Edits to a nanobody modelled against a DUF6894 domain-containing protein

Target, a DUF6894 domain-containing protein (possibly one domain of it): MKRYFFDLRDGDELTPDDEGLELSTMEAVQEEAARSLADMARDASRRPHNGAGHRMAIEVRDDTGPVLQAKFTFQIDRLKH

Starting nanobody: QVQLVESGGGVVQTGDSLMLSCTVSGHSFYKLNVGWFRQTPRKQREFVAAIKGFLDKSIYGNSVKGRFTVSRDNAKNMVYLRMNSLKPEDTAVYFCAVASYSVRLENLEEKADYWGQGTQVTVSS

The site spans a helical face of the target (Glu32 to Arg46), strand residues including Phe6, Leu8 and Leu21, and an acidic loop (Pro16 to Gly20). Numbering is sequential along each chain and follows no antibody scheme. All structures and effects on binding are computational predictions, not measurements. Each mutant is made from and compared with the template, the best design so far.

1. The L55W, Y101D, V103L mutant is predicted to be a far weaker binder than the template. Beforehand, CDR2 Leu55 rests on target Phe6, Leu21 and Glu32. CDR3 Tyr101 lies against target Leu8, Thr15 and Asp17 and hydrogen-bonds to the Phe6 backbone, while binder Val103 only grazes target Glu19. The mutant has no reliable placement, and no single edit can be blamed.

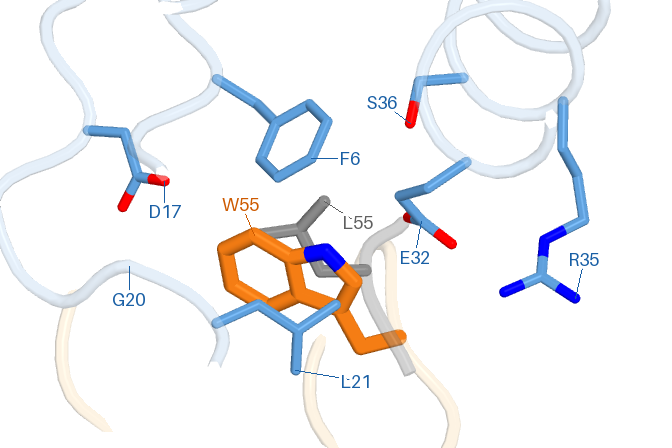
L55W near target Phe6, Leu21 and Glu32, with the old side chain gray, the new one orange and target residues blue. Each close-up shows one of several predicted models, with close polar atoms joined by dashes; the text goes by what most predictions agree on, which may be fewer bonds.

2. After Y30F, L32Y and K52R, the binder is expected to bind as before. CDR1 Phe30 keeps the tyrosine's contacts with target Leu8, Met40 and Asp43, and CDR2 Arg52 keeps the lysine's salt bridges to target Asp17 and Glu19. Neither residue at CDR1 position 32 steadily touches the target.

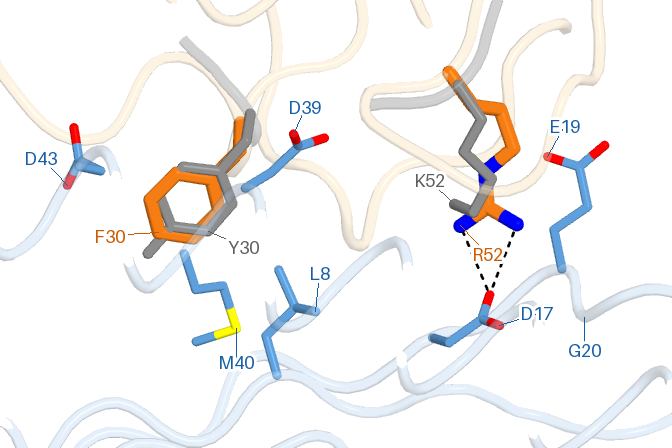
Y30F and K52R with target Leu8, Asp17, Glu19, Met40 and Asp43.

3. Applied to the template, Y30R disfavors binding in the model. The arginine forms a salt bridge with target Asp43, but gives up Leu8 and Met40 and sits near the target's Arg42 and Arg46. Charge repulsion, together with lost nonpolar contact, may outweigh the new bridge.

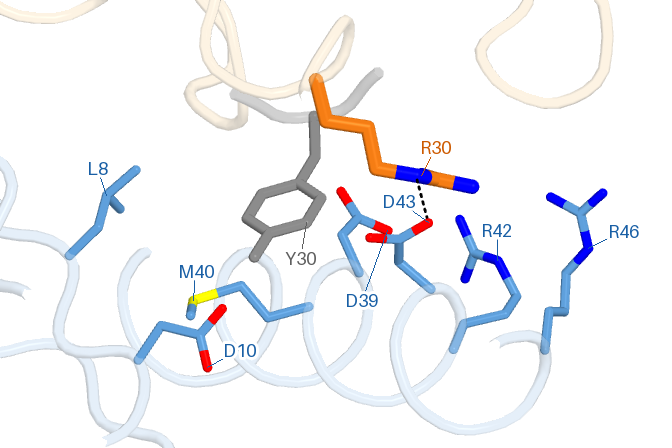
Y30R among target Leu8, Met40, Arg42, Asp43 and Arg46.

4. With R104K, the computed interaction is undisturbed. The CDR3 lysine still lies against target Asp18 and Glu19 but lacks the arginine's hydrogen bond to the Asp18 backbone, which therefore seems dispensable.

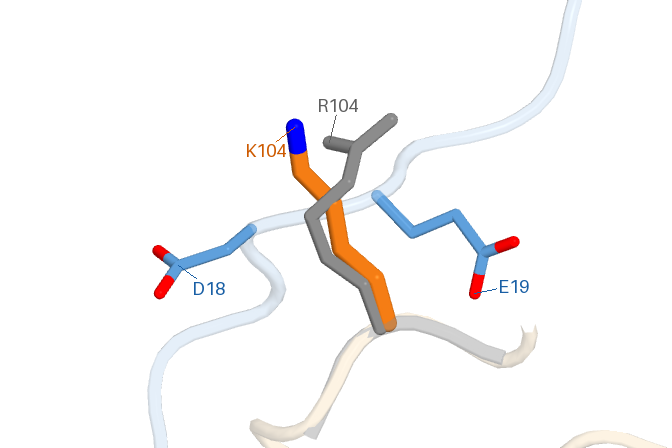
R104K beside target Asp18 and Glu19.

5. The Y30L mutant's predicted affinity stays level with the template's. The binder's leucine touches target Asp39 and Asp43, leaving Leu8 and Met40. Since losing those contacts is tolerated here, the cost of Y30R more plausibly comes from its charge.

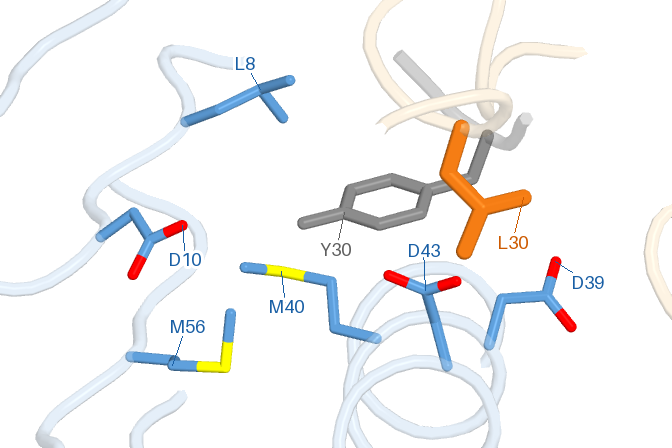
Y30L near target Leu8, Asp39, Met40 and Asp43.

6. By the model's reckoning, the S102Q mutant is a stronger binder than the template. CDR3 Ser102 only brushes the target's acidic loop. Glutamine packs against target Pro16 and Asp18 and hydrogen-bonds to Asp18, with the two backbones also pairing. Its longer polar side chain probably helps fasten the loops together, and binder Lys57 also gains a salt bridge to target Glu19. This mutant becomes the template.

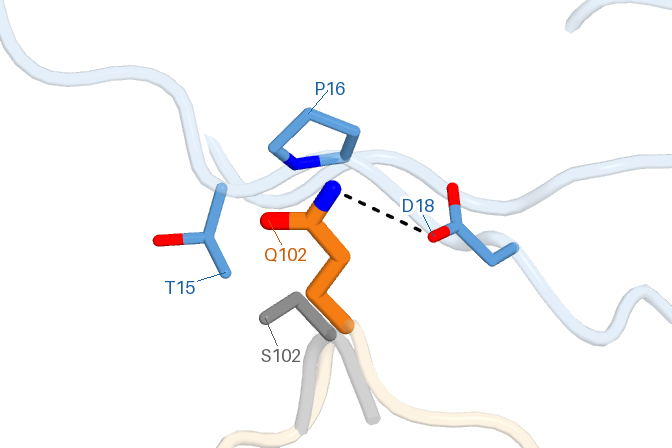
S102Q with target Thr15, Pro16 and Asp18.

7. After L55R, the binder is predicted to bind more loosely. Arginine retains the packing on target Phe6, Leu21 and Glu32 and adds a salt bridge to Asp17, but the backbone hydrogen bond to Glu32 disappears. Holding a bulky, charged group against a partly nonpolar patch may cost more than the bridge returns.

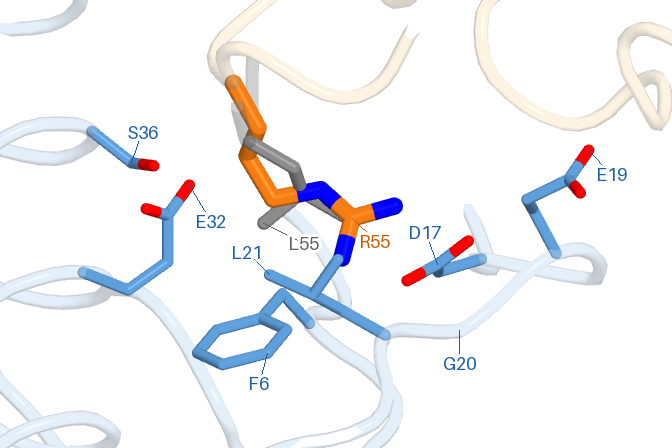
L55R among target Phe6, Asp17, Leu21 and Glu32.

8. Together, K57L, Q102F and R104K strongly disfavor modelled binding. In the template, CDR2 Lys57 contacts target Glu19 and Leu21, while CDR3 Gln102 and Arg104 hydrogen-bond to target Asp18. The mutant cannot be placed with confidence. R104K alone was tolerated, so suspicion falls on the other edits or the combination.

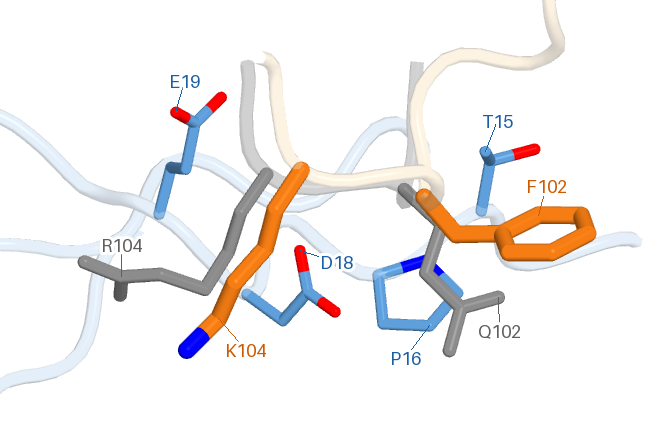
Q102F and R104K with target Pro16, Asp18 and Glu19.

9. Due to Y101Q, the predicted interaction is severely undermined. No dependable binding geometry remains. Glutamine can form hydrogen bonds, but presumably cannot replace a ring that covers target Leu8, Thr15 and Asp17 while reaching the Phe6 backbone.

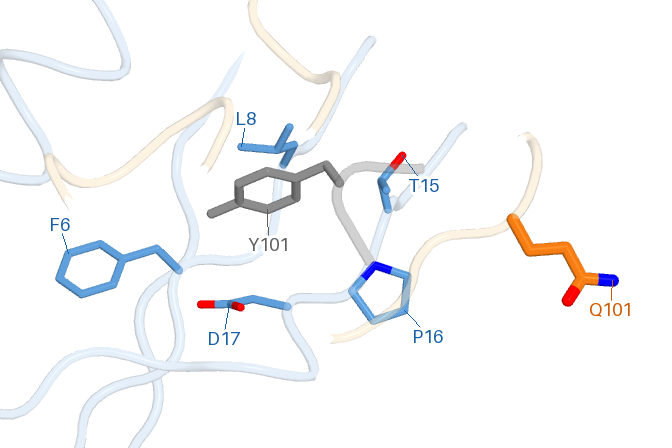
Y101Q laid onto the template's pose, near target Phe6, Leu8, Thr15 and Asp17.

10. The computed affinity of the Y30F, F54L, D56T mutant rises above the template's. Binder Phe30 keeps target Met40 and Asp43, and CDR2 Leu54 keeps the phenylalanine's contacts with target Leu8, Ser36, Asp39 and Met40. CDR2 Thr56 retains a backbone hydrogen bond to target Glu32 and adds hydrogen bonds to Glu32 and Arg35. Removing a negative charge beside Glu32 could help, but no edit is isolated. All three enter the template.

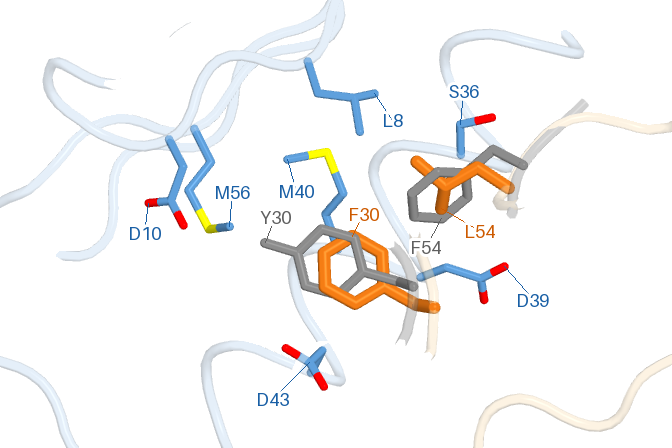
F54L and Y30F with target Leu8, Ser36, Asp39, Met40 and Asp43.

11. In the model, the L55N mutant is as good a binder as the template. Asparagine leaves target Phe6 and Glu32 and only skims Arg35, and binder Thr56 loses its bonds to Glu32. The contacts do not explain this tolerance, though it suggests that L55R suffers from size or charge more than from losing leucine.

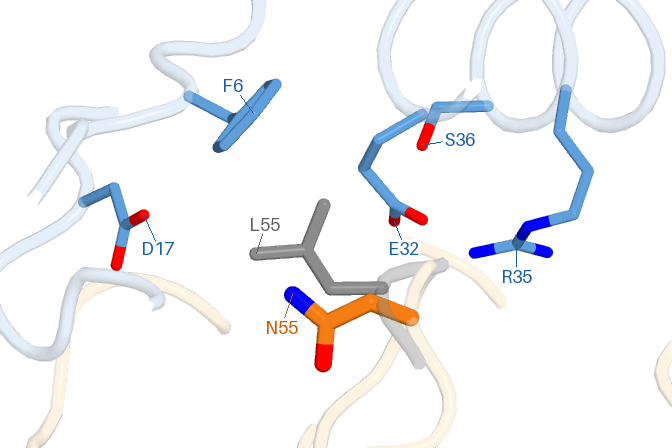
L55N near target Phe6, Glu32 and Arg35.

12. After K57L, the binder is expected to bind tighter. Leucine keeps the packing on target Glu19 and Leu21, shedding both the salt bridge to Glu19 and the proximity of like charge at target Arg3. Relieving that repulsion and placing a nonpolar group on Leu21 probably both help. Framework Ala75 also comes to touch target Arg42. The result points to Q102F as the likelier liability in mutant 8, although the templates differ. K57L joins the template.

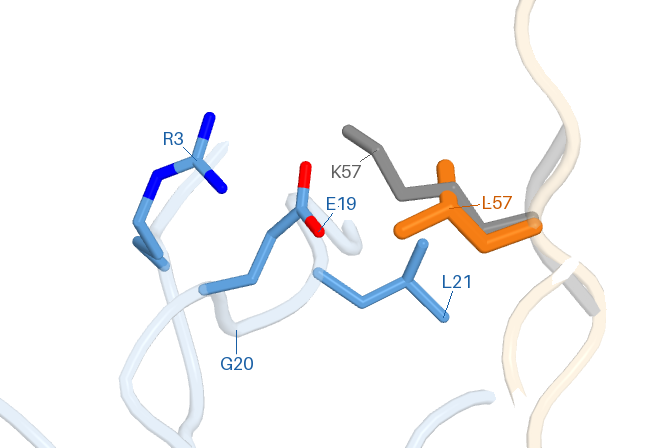
K57L with target Arg3, Glu19 and Leu21.

13. Applied to the template, T56N is predicted to be binding-neutral. The binder's asparagine makes no lasting contact, giving up the hydrogen bonds to target Glu32 and Arg35. These bonds thus appear optional and may not account for the gain in mutant 10.

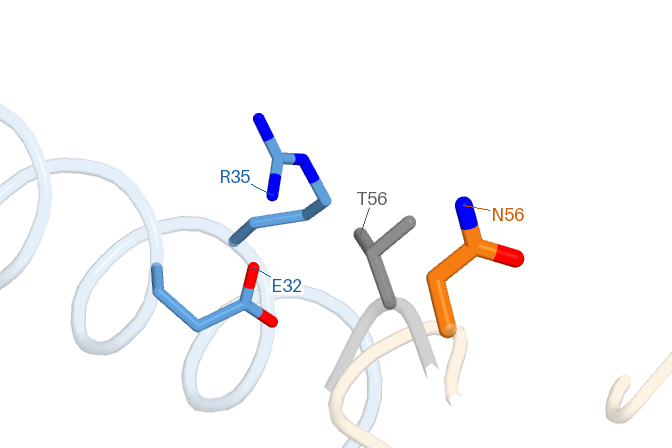
T56N near target Glu32 and Arg35.

14. With S28K, the modelled interaction is undisturbed. CDR1 Ser28 hydrogen-bonds to target Arg47, whereas lysine forms a salt bridge with target Asp10 and lies against the like-charged Arg47. Attraction and repulsion may cancel.

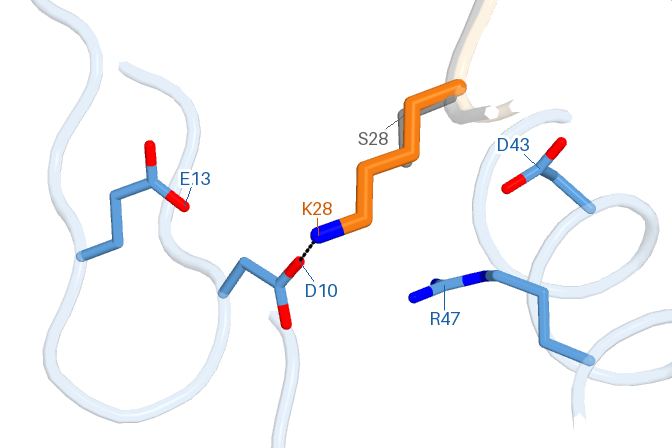
S28K with target Asp10 and Arg47.

15. The S28L mutant's expected affinity stays level with the template's. Leucine trades the hydrogen bond for packing on target Arg47, which binder His27 now also touches. The serine hydroxyl appears to add little.

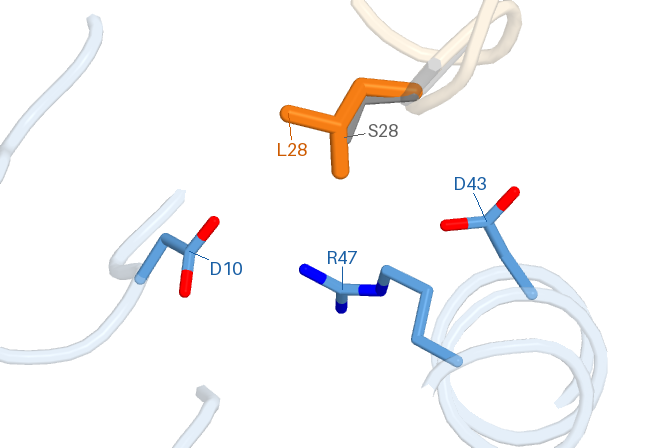
S28L with target Asp10, Asp43 and Arg47.

16. By the model's reckoning, the Y101R mutant is a far weaker binder than the template. Arginine holds none of the tyrosine's contacts, and binder Lys31 loses its salt bridges to target Asp10 and Glu13. Despite the acidic surroundings, positive charge seems no substitute for the ring's fit.

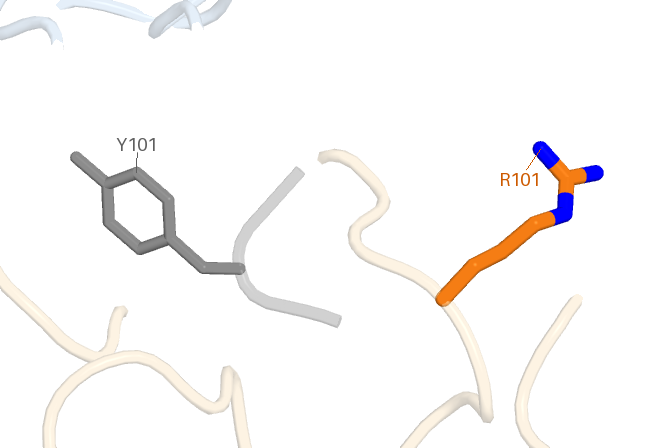
Y101R with the old binder laid onto the new pose, where no target residue is close enough to be drawn.

17. After S28G, K52R and Y101K, the binder is predicted to bind much more loosely. The binder's Gly28 backbone bonds to target Asp43, and its Arg52 extends from target Asp17 to Glu19 and Gly20. However, binder Lys101 makes no steady contact and the Lys31 salt bridges vanish again. The other substitutions at 101 make Y101K the likeliest cause, though it is not isolated.

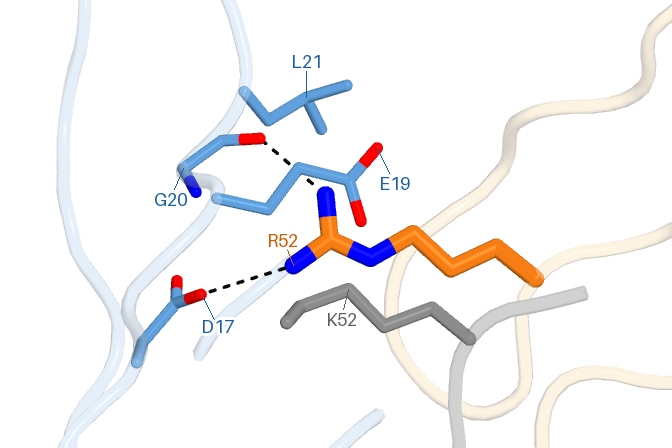
K52R with target Asp17, Glu19, Gly20 and Leu21.

18. Applied to the template, S28R is binding-neutral in the model. Arginine forms salt bridges with target Asp10 and Glu13 but lies against the target's Arg47. As with lysine, added ion pairs bring no evident net gain.

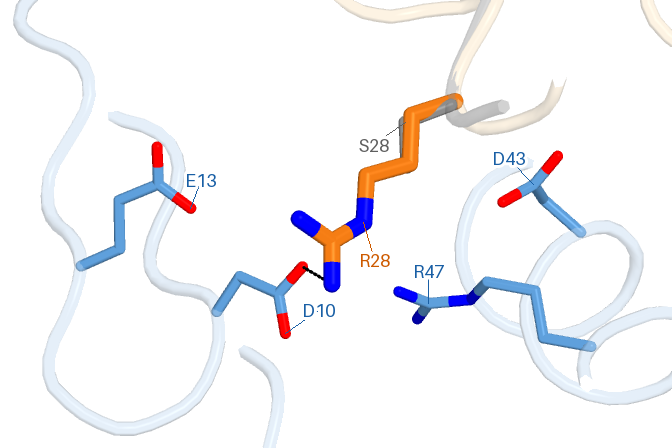
S28R with target Asp10, Glu13 and Arg47.

The best design is mutant 12, carrying Y30F, F54L, D56T, K57L and S102Q. Its interface is confidently modelled, and it is predicted to bind far better than the starting nanobody.

Final sequence: QVQLVESGGGVVQTGDSLMLSCTVSGHSFFKLNVGWFRQTPRKQREFVAAIKGLLTLSIYGNSVKGRFTVSRDNAKNMVYLRMNSLKPEDTAVYFCAVASYQVRLENLEEKADYWGQGTQVTVSS

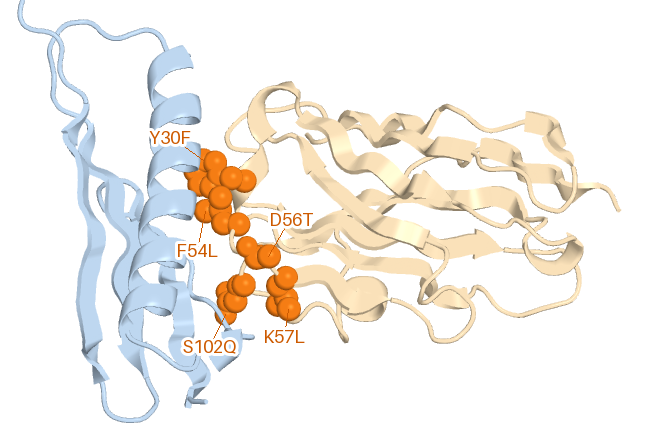
The whole final complex, with the target pale blue, the binder pale orange and side chains that differ from the start as orange spheres.

Above all, the predictions favor keeping binder Tyr101, with its ring on target Leu8, Thr15 and Asp17 and its hydrogen bond to the Phe6 backbone. Every replacement tried is polar or charged and accompanies a large predicted loss; other aromatics are untested. They also favor glutamine at binder position 102, bonded to target Asp18, and leucine over lysine at 57, against target Leu21 and near Arg3.

Uncharged side chains suit binder positions 30 and 55, and arginine is best avoided at both, even though it forms salt bridges. Leu54 and Thr56 are favored only as part of a set with Phe30. Binder Lys31 and Lys52 pair with target carboxylates, but their charge is never tested by removal. Binder positions 28, 56 and 104 tolerate the single edits tried. On this acidic site, the predictions reward close fit and local charge compatibility more than additional positive charge.